Substitutions in a minibinder against a bacterial deaminase-reductase domain protein

The target was a protein from Bacilli containing a bacterial bifunctional deaminase-reductase C-terminal domain, and the sequence used may be just one domain of it.

Target sequence: MSGQRKLVFYGAVSADGYLARENHSLDWLIGTEGEDGTDYEAFYESVDTIIMGRKTYEEILVLLPEEFPYKGKECYVFSRTLTGCTEHVRFIHEEPADFIKALKRQEGKRIWIVGGSDLLHPVLEEKLVDEFIIQIAPVLLGRGISLFKPGDRETGLKLTDVRRYKQFAELHYEVR

Starting minibinder, 74 residues: MKTREERREELERIRRKVKRKIRKIKRKYRRKARNGGRKERRKIMLMLGWFLMLILENFFGFLDDIFDDDDDDD

Structure prediction before any mutation:
């Protein structure tokens, strides 16, 4: 259907493919000129729906207990144990792939999959992610924590856009 | 190798570092927003959302391991 919504992953890595240092220091990313100039706001406005795993949701609450960062978006949290909804999110018991397929058939803007790996991996296996937007920071970390888990997650991509925000390169990919 | 308690202690250490960075971000954009208000508060929340995206991807395997025992299947 030409009207199917896109499921998008958006993340940032070092130039050598790491999400963070092993000690979880992020000052290399926050202090790098250009993070204020990223087009994250335009991306965020292109999204009306956010999906995440329960563990990711709960960690957001621990880290930002005063205000939910995705307020105003339709947020779905996959959980086998939590039910109902809160002011900010609705809990989903369905299998992620089935729920996402149904969600993509509805009218709306882009759907952003925030993570965790337990959600993202099966979604990738089902080839449900349509777009990857990857910001490359101008740092070689040399070692660190990889963005994608090791495994058989080989997925062919088509480069659709390259953008520059000062010292960041942002790559836009569609899944083949 | 690591016990469940050792992983929880590591998570708390990481949380403290992340919370310090969150406070620095809030302080940085609050100073820029001295004359602003709602528009600048929105910018703070956007940058925090972006920052969380960065660090939560970092946590994915780690969070999965820790929270497997917190599901209510006991």
């Amino acid at each position: 259907m030409s009207g199917q919504r896109k499921l998008v992953f958006y993340g940032a890595v070092s130039a050598d493919g790491y999400l963070a240092r092993e000690n979880h220091s992020l000052d290399w990313l926050i202090g790098t000129e250009g993070e204020d100039g990223t087009d994250y706001e335009a991306f965020y406005e292109s999204v009306d729906t956010i999906i995440m795993g329960r563990k990711t949701y709960e960690e957001i609450l621990v880290l930002l207990p005063e205000e939910f960062p995705y307020k105003g978006k339709e947020c779905y949290v996959f959980s086998r144990t939590l039910t109902g909804c809160t002011e900010h999110v609705r809990f989903i018991h369905e299998e992620p792939a089935d729920f996402i397929k149904a969600l993509k058939r509805q009218e709306g803007k882009r759907i952003w999959i925030v993570g965790g790996s337990d959600l993202l991996h099966p979604v990738l296996e089902e080839k449900l992610v349509d777009e990857f937007i990857i910001q490359i920071a101008p740092v070689l970390l040399g070692r660190g924590i990889s963005l994608f888990k090791p495994g058989d997650r080989e997925t062919g991509l088509k480069l659709t856009d390259v953008r520059r925000y000062k010292q960041f390169a942002e790559l836009h990919y569609e899944v083949r | 190798m690591k016990t469940r308690e050792e992983r929880r202690e590591e998570l708390e250490r990481i949380r403290r570092k992340v919370k310090r960075k969150i406070r620095k971000i809030k302080r940085k954009y609050r100073r820029k927003a001295r004359n602003g208000g709602r528009k600048e508060r929105r910018k703070i929340m956007l940058m925090l959302g972006w920052f969380l995206m960065l660090i939560l991807e970092n946590f994915f395997g780690f969070l999965d391991d820790i929270f497997d025992d917190d599901d209510d299947d006991d």

The site ran from strand residues such as target Y10, L19 and W112 to nonpolar patches around L29, I30, L63 and L64. It also included tyrosines Y40, Y44 and Y70, a glycine pair at G115 and G116, and charged residues such as E35, D36, K55, E59 and D118. The binder met it with two helices and an aspartate-rich tail. All structures and effects described here were computed, and none was measured.

Design 1. For this binder, K17R/I22H/F60L was predicted to hinder binding severely. Binder I22 had rested against target L63 and L64, and binder F60 against target G115 and G116, while binder K17 had no steady partner. The variant could not be placed reliably. A polar histidine on a leucine patch, or the loss of a flat ring over the glycines, could have been responsible. The starting design was kept.

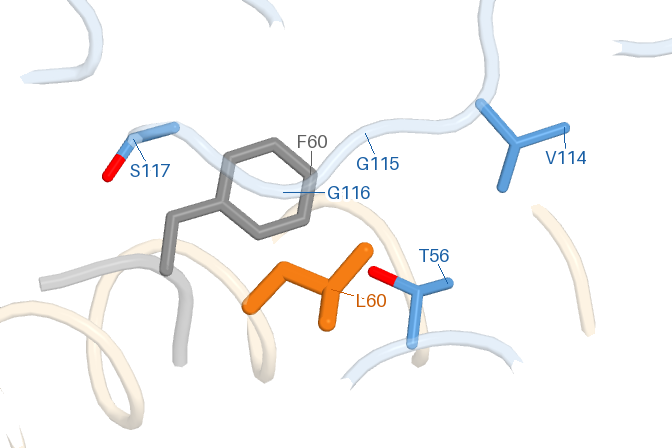
F60L near target T56 and V114 to S117, with the old side chain gray, the new one orange and target residues blue. The close-ups each come from a single predicted structure, whose polar contacts are dashed; the text follows the consensus of the predictions, so the two can differ.

Design 2. The K26G/F59K/G61A variant showed greatly reduced predicted binding and was dropped. Binder K26 had formed a salt bridge with target E66, binder F59 had leaned on target E59, and binder G61 had grazed target S117. Glycine cannot make that bridge and tends to destabilize helices, but with no trustworthy model of the new complex, the cause remained open.

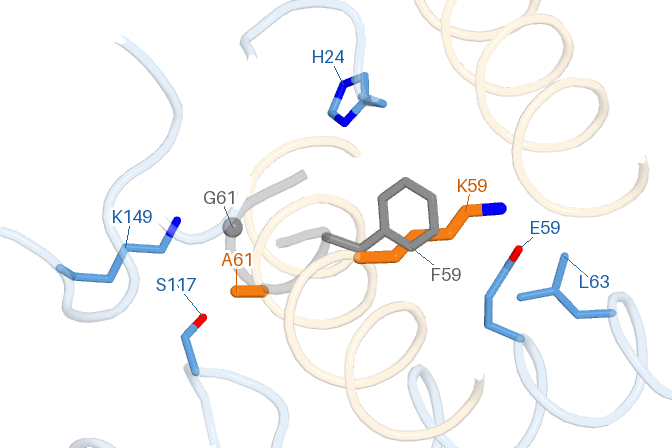
F59K and G61A, with the variant laid onto the earlier design's pose, near target H24, E59, L63 and S117.

Design 3. My read on F67V was that it probably made no real difference to predicted affinity. Valine lay against target K55 as phenylalanine had, suggesting that this tail position did not need a ring. The salt bridge from binder K28 to target E35 disappeared without evident cost. F67 was retained.

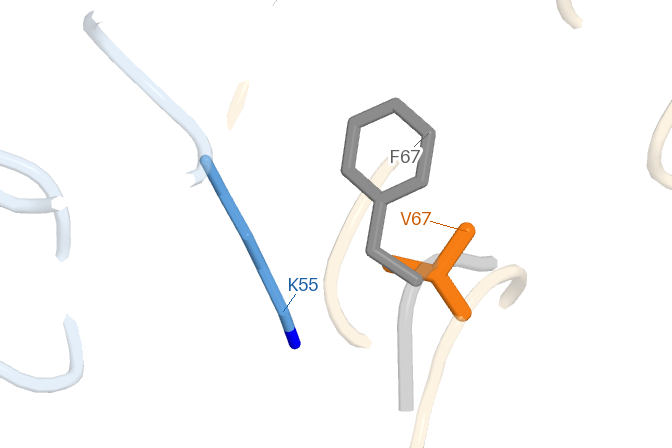
F67V beside target K55, with the old binder laid onto the new pose.

Design 4. The I14L variant was predicted to bind about as tightly as the best design so far. This first-helix side chain shifted its contact from target H24 to target L26, apparently an even trade between neighboring surfaces. The starting design stayed in place.

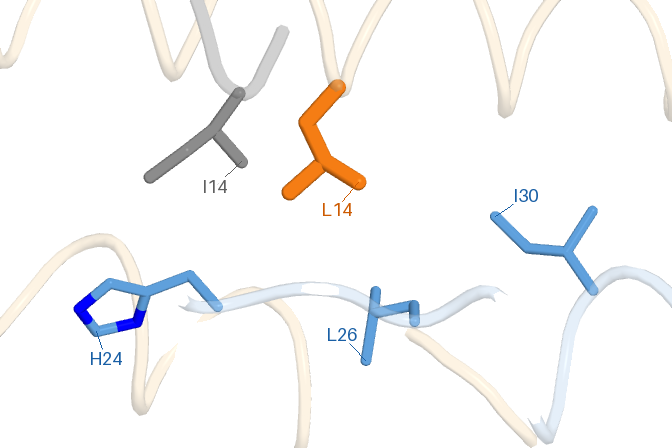
I14L with target H24, L26 and I30.

Design 5. R15S/V18F/M45Y made the binder's predicted binding far worse and was not kept. Binder R15 had paired with target E59 and touched V62, binder V18 had met target L63, and binder M45 had covered target E67 and P69. No dependable pose emerged, so the missing charge and crowding by two larger aromatic rings were only possible explanations.

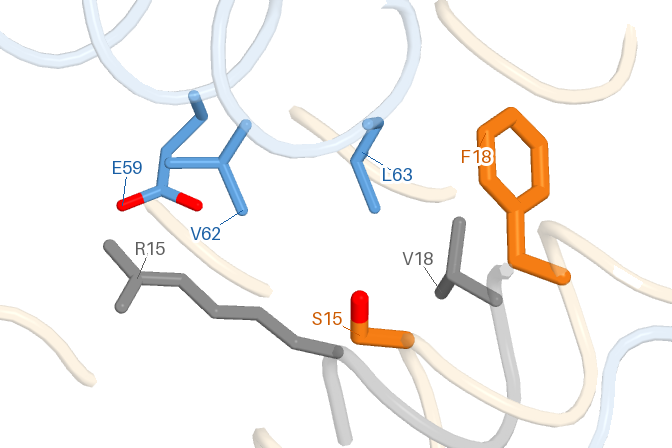
R15S and V18F with target E59, V62 and L63.

Design 6. For this binder, R15N/I25M/D68Y was expected to hinder binding. Binder N15 hydrogen-bonded to target E59 and touched target L63, replacing arginine's salt bridge and V62 contact. Binder position 25 still had no steady partner, and Y68 lay against target D118, removing a close pairing of negative charges. The binder K28 bridge to target E35 also went. Losing arginine's charge seemed a plausible cost, though it was not tested alone. The variant was dropped.

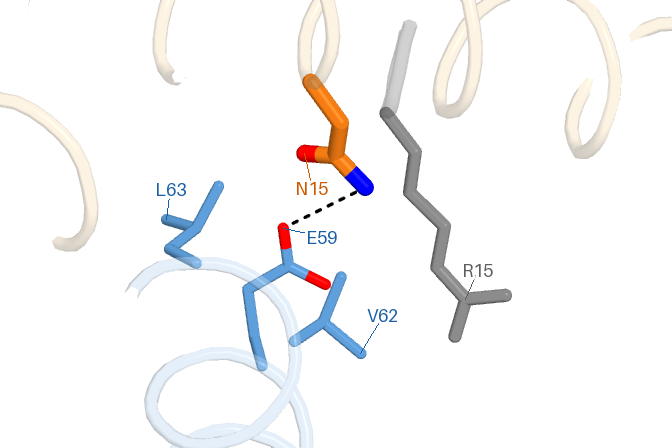
R15N with target E59, V62 and L63.

Design 7. The E57P variant showed improved predicted binding and became the best design so far. Binder E57, in the second helix, had sat against target F9 and L19 with no salt bridge to offset its charge. Proline kept the L19 contact, while binder F60 gained target F9 and L120, and binder L63 reached target K55. Binder N58 lost target L19, and binder D64 lost a hydrogen bond to the target D118 backbone. Proline usually strains a helix, so I inferred that taking a carboxylate out of nonpolar surroundings, perhaps with some local reshaping, outweighed that penalty.

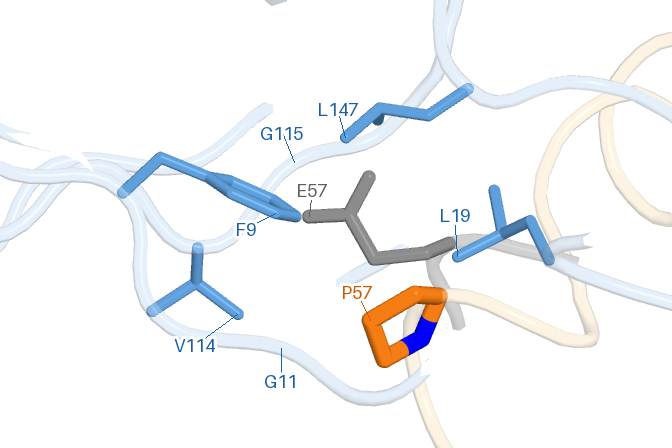
E57P among target F9, G11, L19, V114, G115 and L147.

Design 8. My read on G49Q/I55V/F62L, added to E57P, was a probable gain in predicted affinity. Binder G49 had hardly reached target Y40. Glutamine fitted against target Y40, Y44, P69 and Y70, hydrogen-bonding to Y40 and the P69 backbone. Binder V55 remained marginal, and L62 kept the contact with target H24. Elsewhere, binder D69 gained a salt bridge to target K55, while binder L48 and F60 lost some packing. Filling the tyrosine-lined space was the likeliest explanation, although no design isolated it. All three substitutions were carried forward.

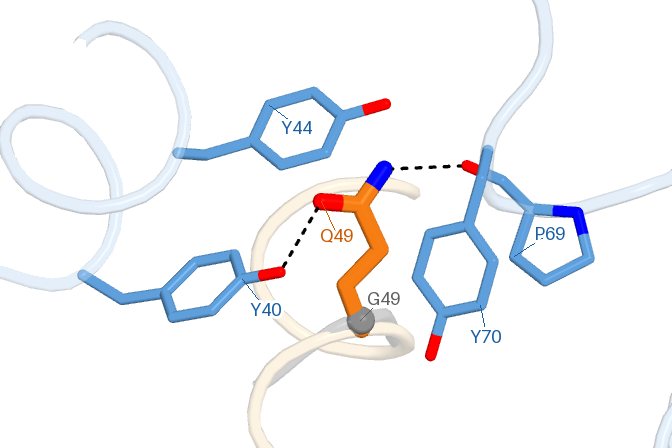
G49Q with target Y40, Y44, P69 and Y70.

Design 9. The L54Y variant was predicted to bind less tightly than the best design so far. Binder L54 had contacted target L29 and F168. Tyrosine kept both, added target A12 and T32, and hydrogen-bonded to Q135. However, binder Y29, M53 and D69 lost their links to target D36, W112 and K55, respectively. The larger ring may have gained local contacts by disturbing the fit elsewhere. Leucine stayed.

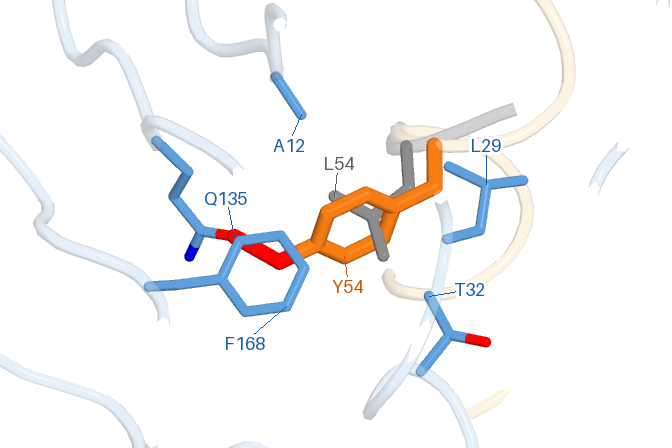
L54Y among target A12, L29, T32, Q135 and F168.

Design 10. K28R/W50R/D64N left predicted binding about the same and was not adopted. Binder R28 lost lysine's salt bridges to target E35 and D36. Binder R50 kept tryptophan's contacts with target E35 and Y40, trading those with G34 and T38 for hydrogen bonds to Q135 and the E35 backbone. Binder N64 replaced a salt bridge to target K55 with hydrogen bonds to K55, S117 and D118. Binder K21 also picked up target E35, while binder L54 lost its packing. Gains and losses apparently balanced.

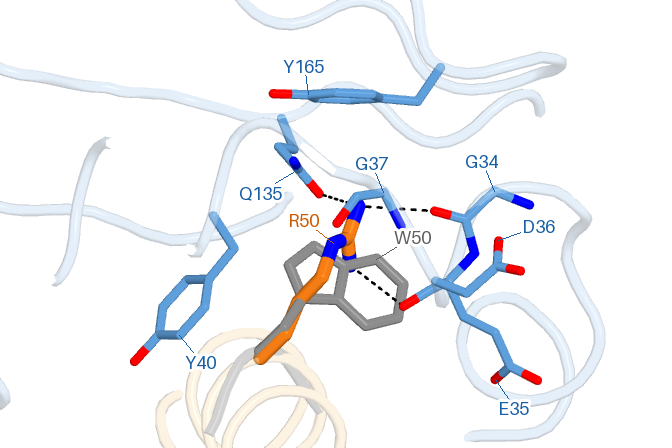
W50R with target G34 to G37, Y40, Q135 and Y165.

Design 11. For this binder, M47R was predicted to be binding-neutral. Methionine had rested on target E35, whereas arginine hydrogen-bonded to that residue's backbone and formed a salt bridge with target D36. Binder K28 meanwhile lost its bridge to E35, so the extra positive charge may merely have redistributed pairings on this acidic patch. M47 was retained.

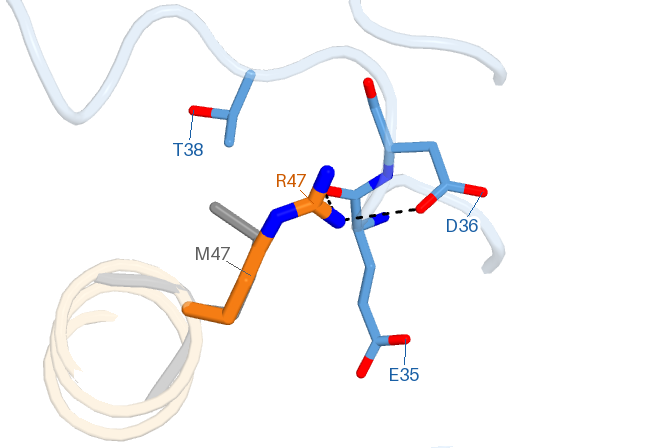
M47R with target E35, D36 and T38.

Design 12. The F59L/L63I/D69N variant showed essentially unchanged predicted binding and was not carried forward. Binder L59 kept target E59 but lost target L63, and binder I63 still met target K55 and E59. Binder N69 gave up both an attraction to target K55 and a repulsion from D118, which may have cancelled. The two nonpolar replacements seemed to preserve enough packing.

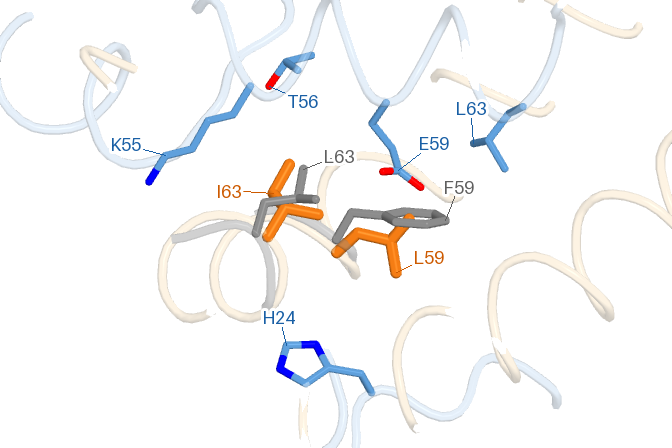
L63I and F59L with target H24, K55, T56, E59 and L63.

Design 13. My read on R15V/K19A/K21Y was a large loss in predicted affinity. Binder R15 had bridged to target E59, and binder K19 had lain along target V62 and L63 while hydrogen-bonding to the V62 backbone. Valine and alanine scarcely reached that helix, whereas binder Y21 preserved the contact with target I30. More distant links also went, including binder Y29 to target D36. Shortening the two long basic side chains was the likeliest cause, though their shares could not be separated. The variant was dropped.

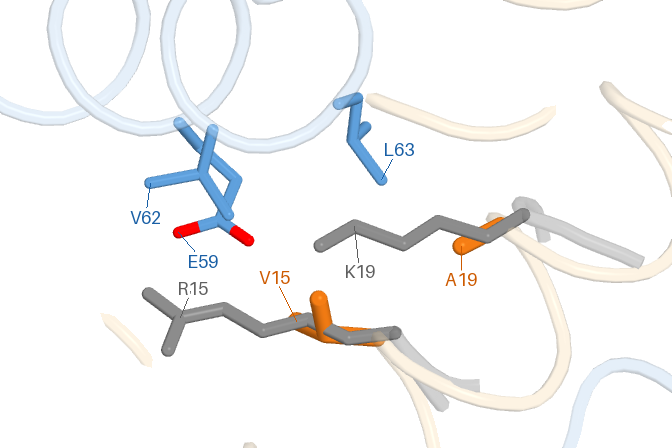
R15V and K19A with target E59, V62 and L63.

Design 14. The D64N variant was predicted to bind about as tightly as the best design so far. Aspartate had paired with target K55 while sitting near the like charge of target D118. Asparagine hydrogen-bonded to both and to target S117, with no changes elsewhere. Relief of repulsion and new hydrogen bonds plausibly made up for the salt bridge. D64 stayed.

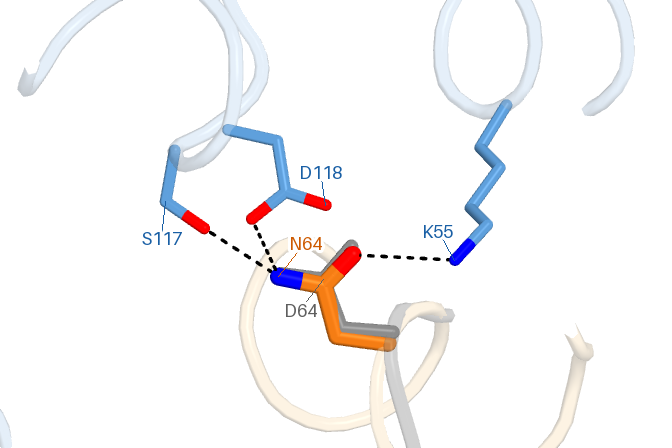
D64N with target K55, S117 and D118.

Design 15. E10Q/L56N/L62D made modelled binding far worse and was not kept. Binder Q10 turned a glancing contact into packing and a backbone hydrogen bond with target N23. But binder N56 lost leucine's contact with target I60, binder D62 left target H24, and binder L63 and F67 lost interactions with target K55. Replacing two leucines with polar residues probably loosened this end of the second helix.

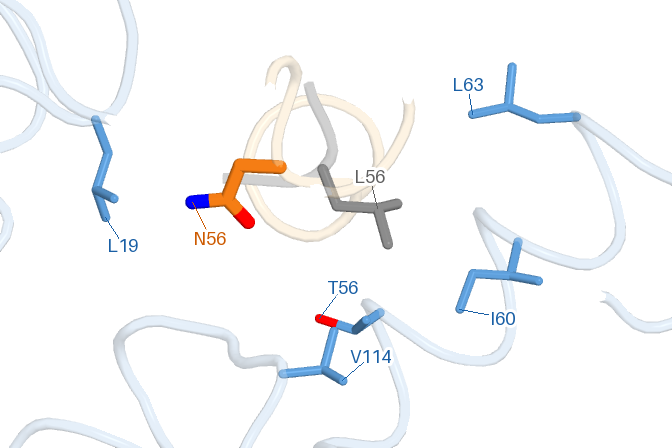
L56N among target L19, T56, I60, L63 and V114.

Design 16. For this binder, N58R/F60R/D71E was predicted to hinder binding. Binder R58 exchanged asparagine's contacts with target A20 and H24 for packing on L19, W28 and L29 and hydrogen bonds to the A12 and L19 backbones. Binder R60 left target G115 and G116, kept S117 and reached the L147 backbone. Binder E71 lost a faint contact with target T81. Placing two positive charges without acidic partners may have cost more than the hydrogen bonds returned. The variant was dropped.

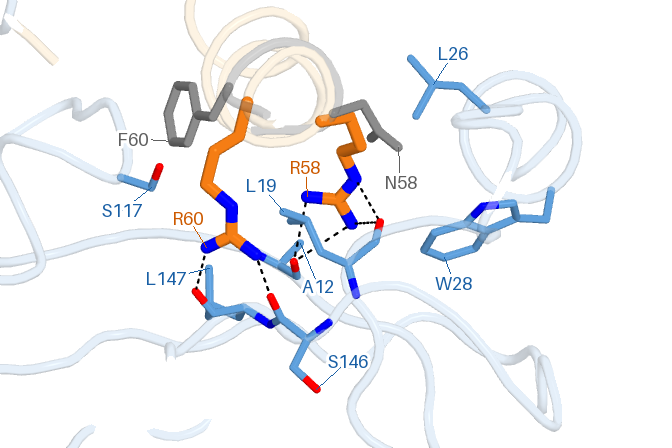
N58R and F60R with target A12, L19, L26, W28, S117 and L147.

The best design overall was design 8, which carried G49Q/I55V/E57P/F62L and was predicted to bind far better than the start.

Final sequence: MKTREERREELERIRRKVKRKIRKIKRKYRRKARNGGRKERRKIMLMLQWFLMLVLPNFFGLLDDIFDDDDDDD

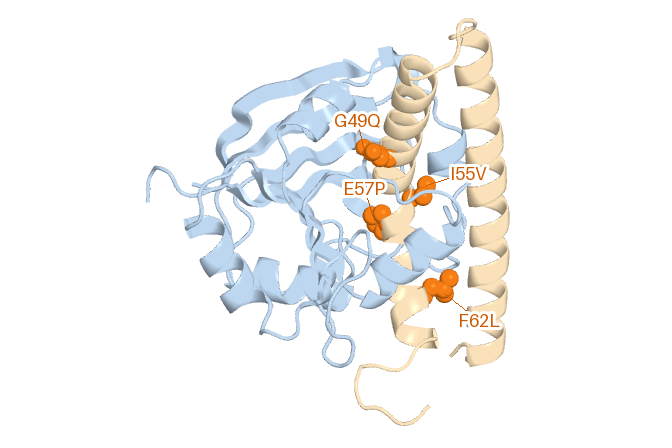
The whole final complex, with the target pale blue, the binder pale orange and the G49Q/I55V/E57P/F62L side chains as orange spheres.

The predictions favored a largely nonpolar second helix, with binder M53, L54, L56 and P57 against target W112, L29, I60 and L19, respectively, binder F60 over the glycine pair, and binder L62 beside target H24. Proline in place of glutamate at binder position 57 was the only gain isolated to one substitution. Glutamine at binder position 49 appeared to suit the target's tyrosines by combining packing with hydrogen bonds. On the first helix, the predictions favored long basic side chains at 15 and 19 and aliphatic ones at 18 and 22, facing target E59 to L64, although that evidence came from combined substitutions.

Binder positions 14, 47, 64 and 67 tolerated the single replacements tried, and new polar contacts around target E35, D36 and D118 brought no predicted gain. The predictions argued against tyrosine at binder position 54 and, less separably, against short side chains at 15 and 19, polar residues at 56 and 62, and arginines at 58 and 60.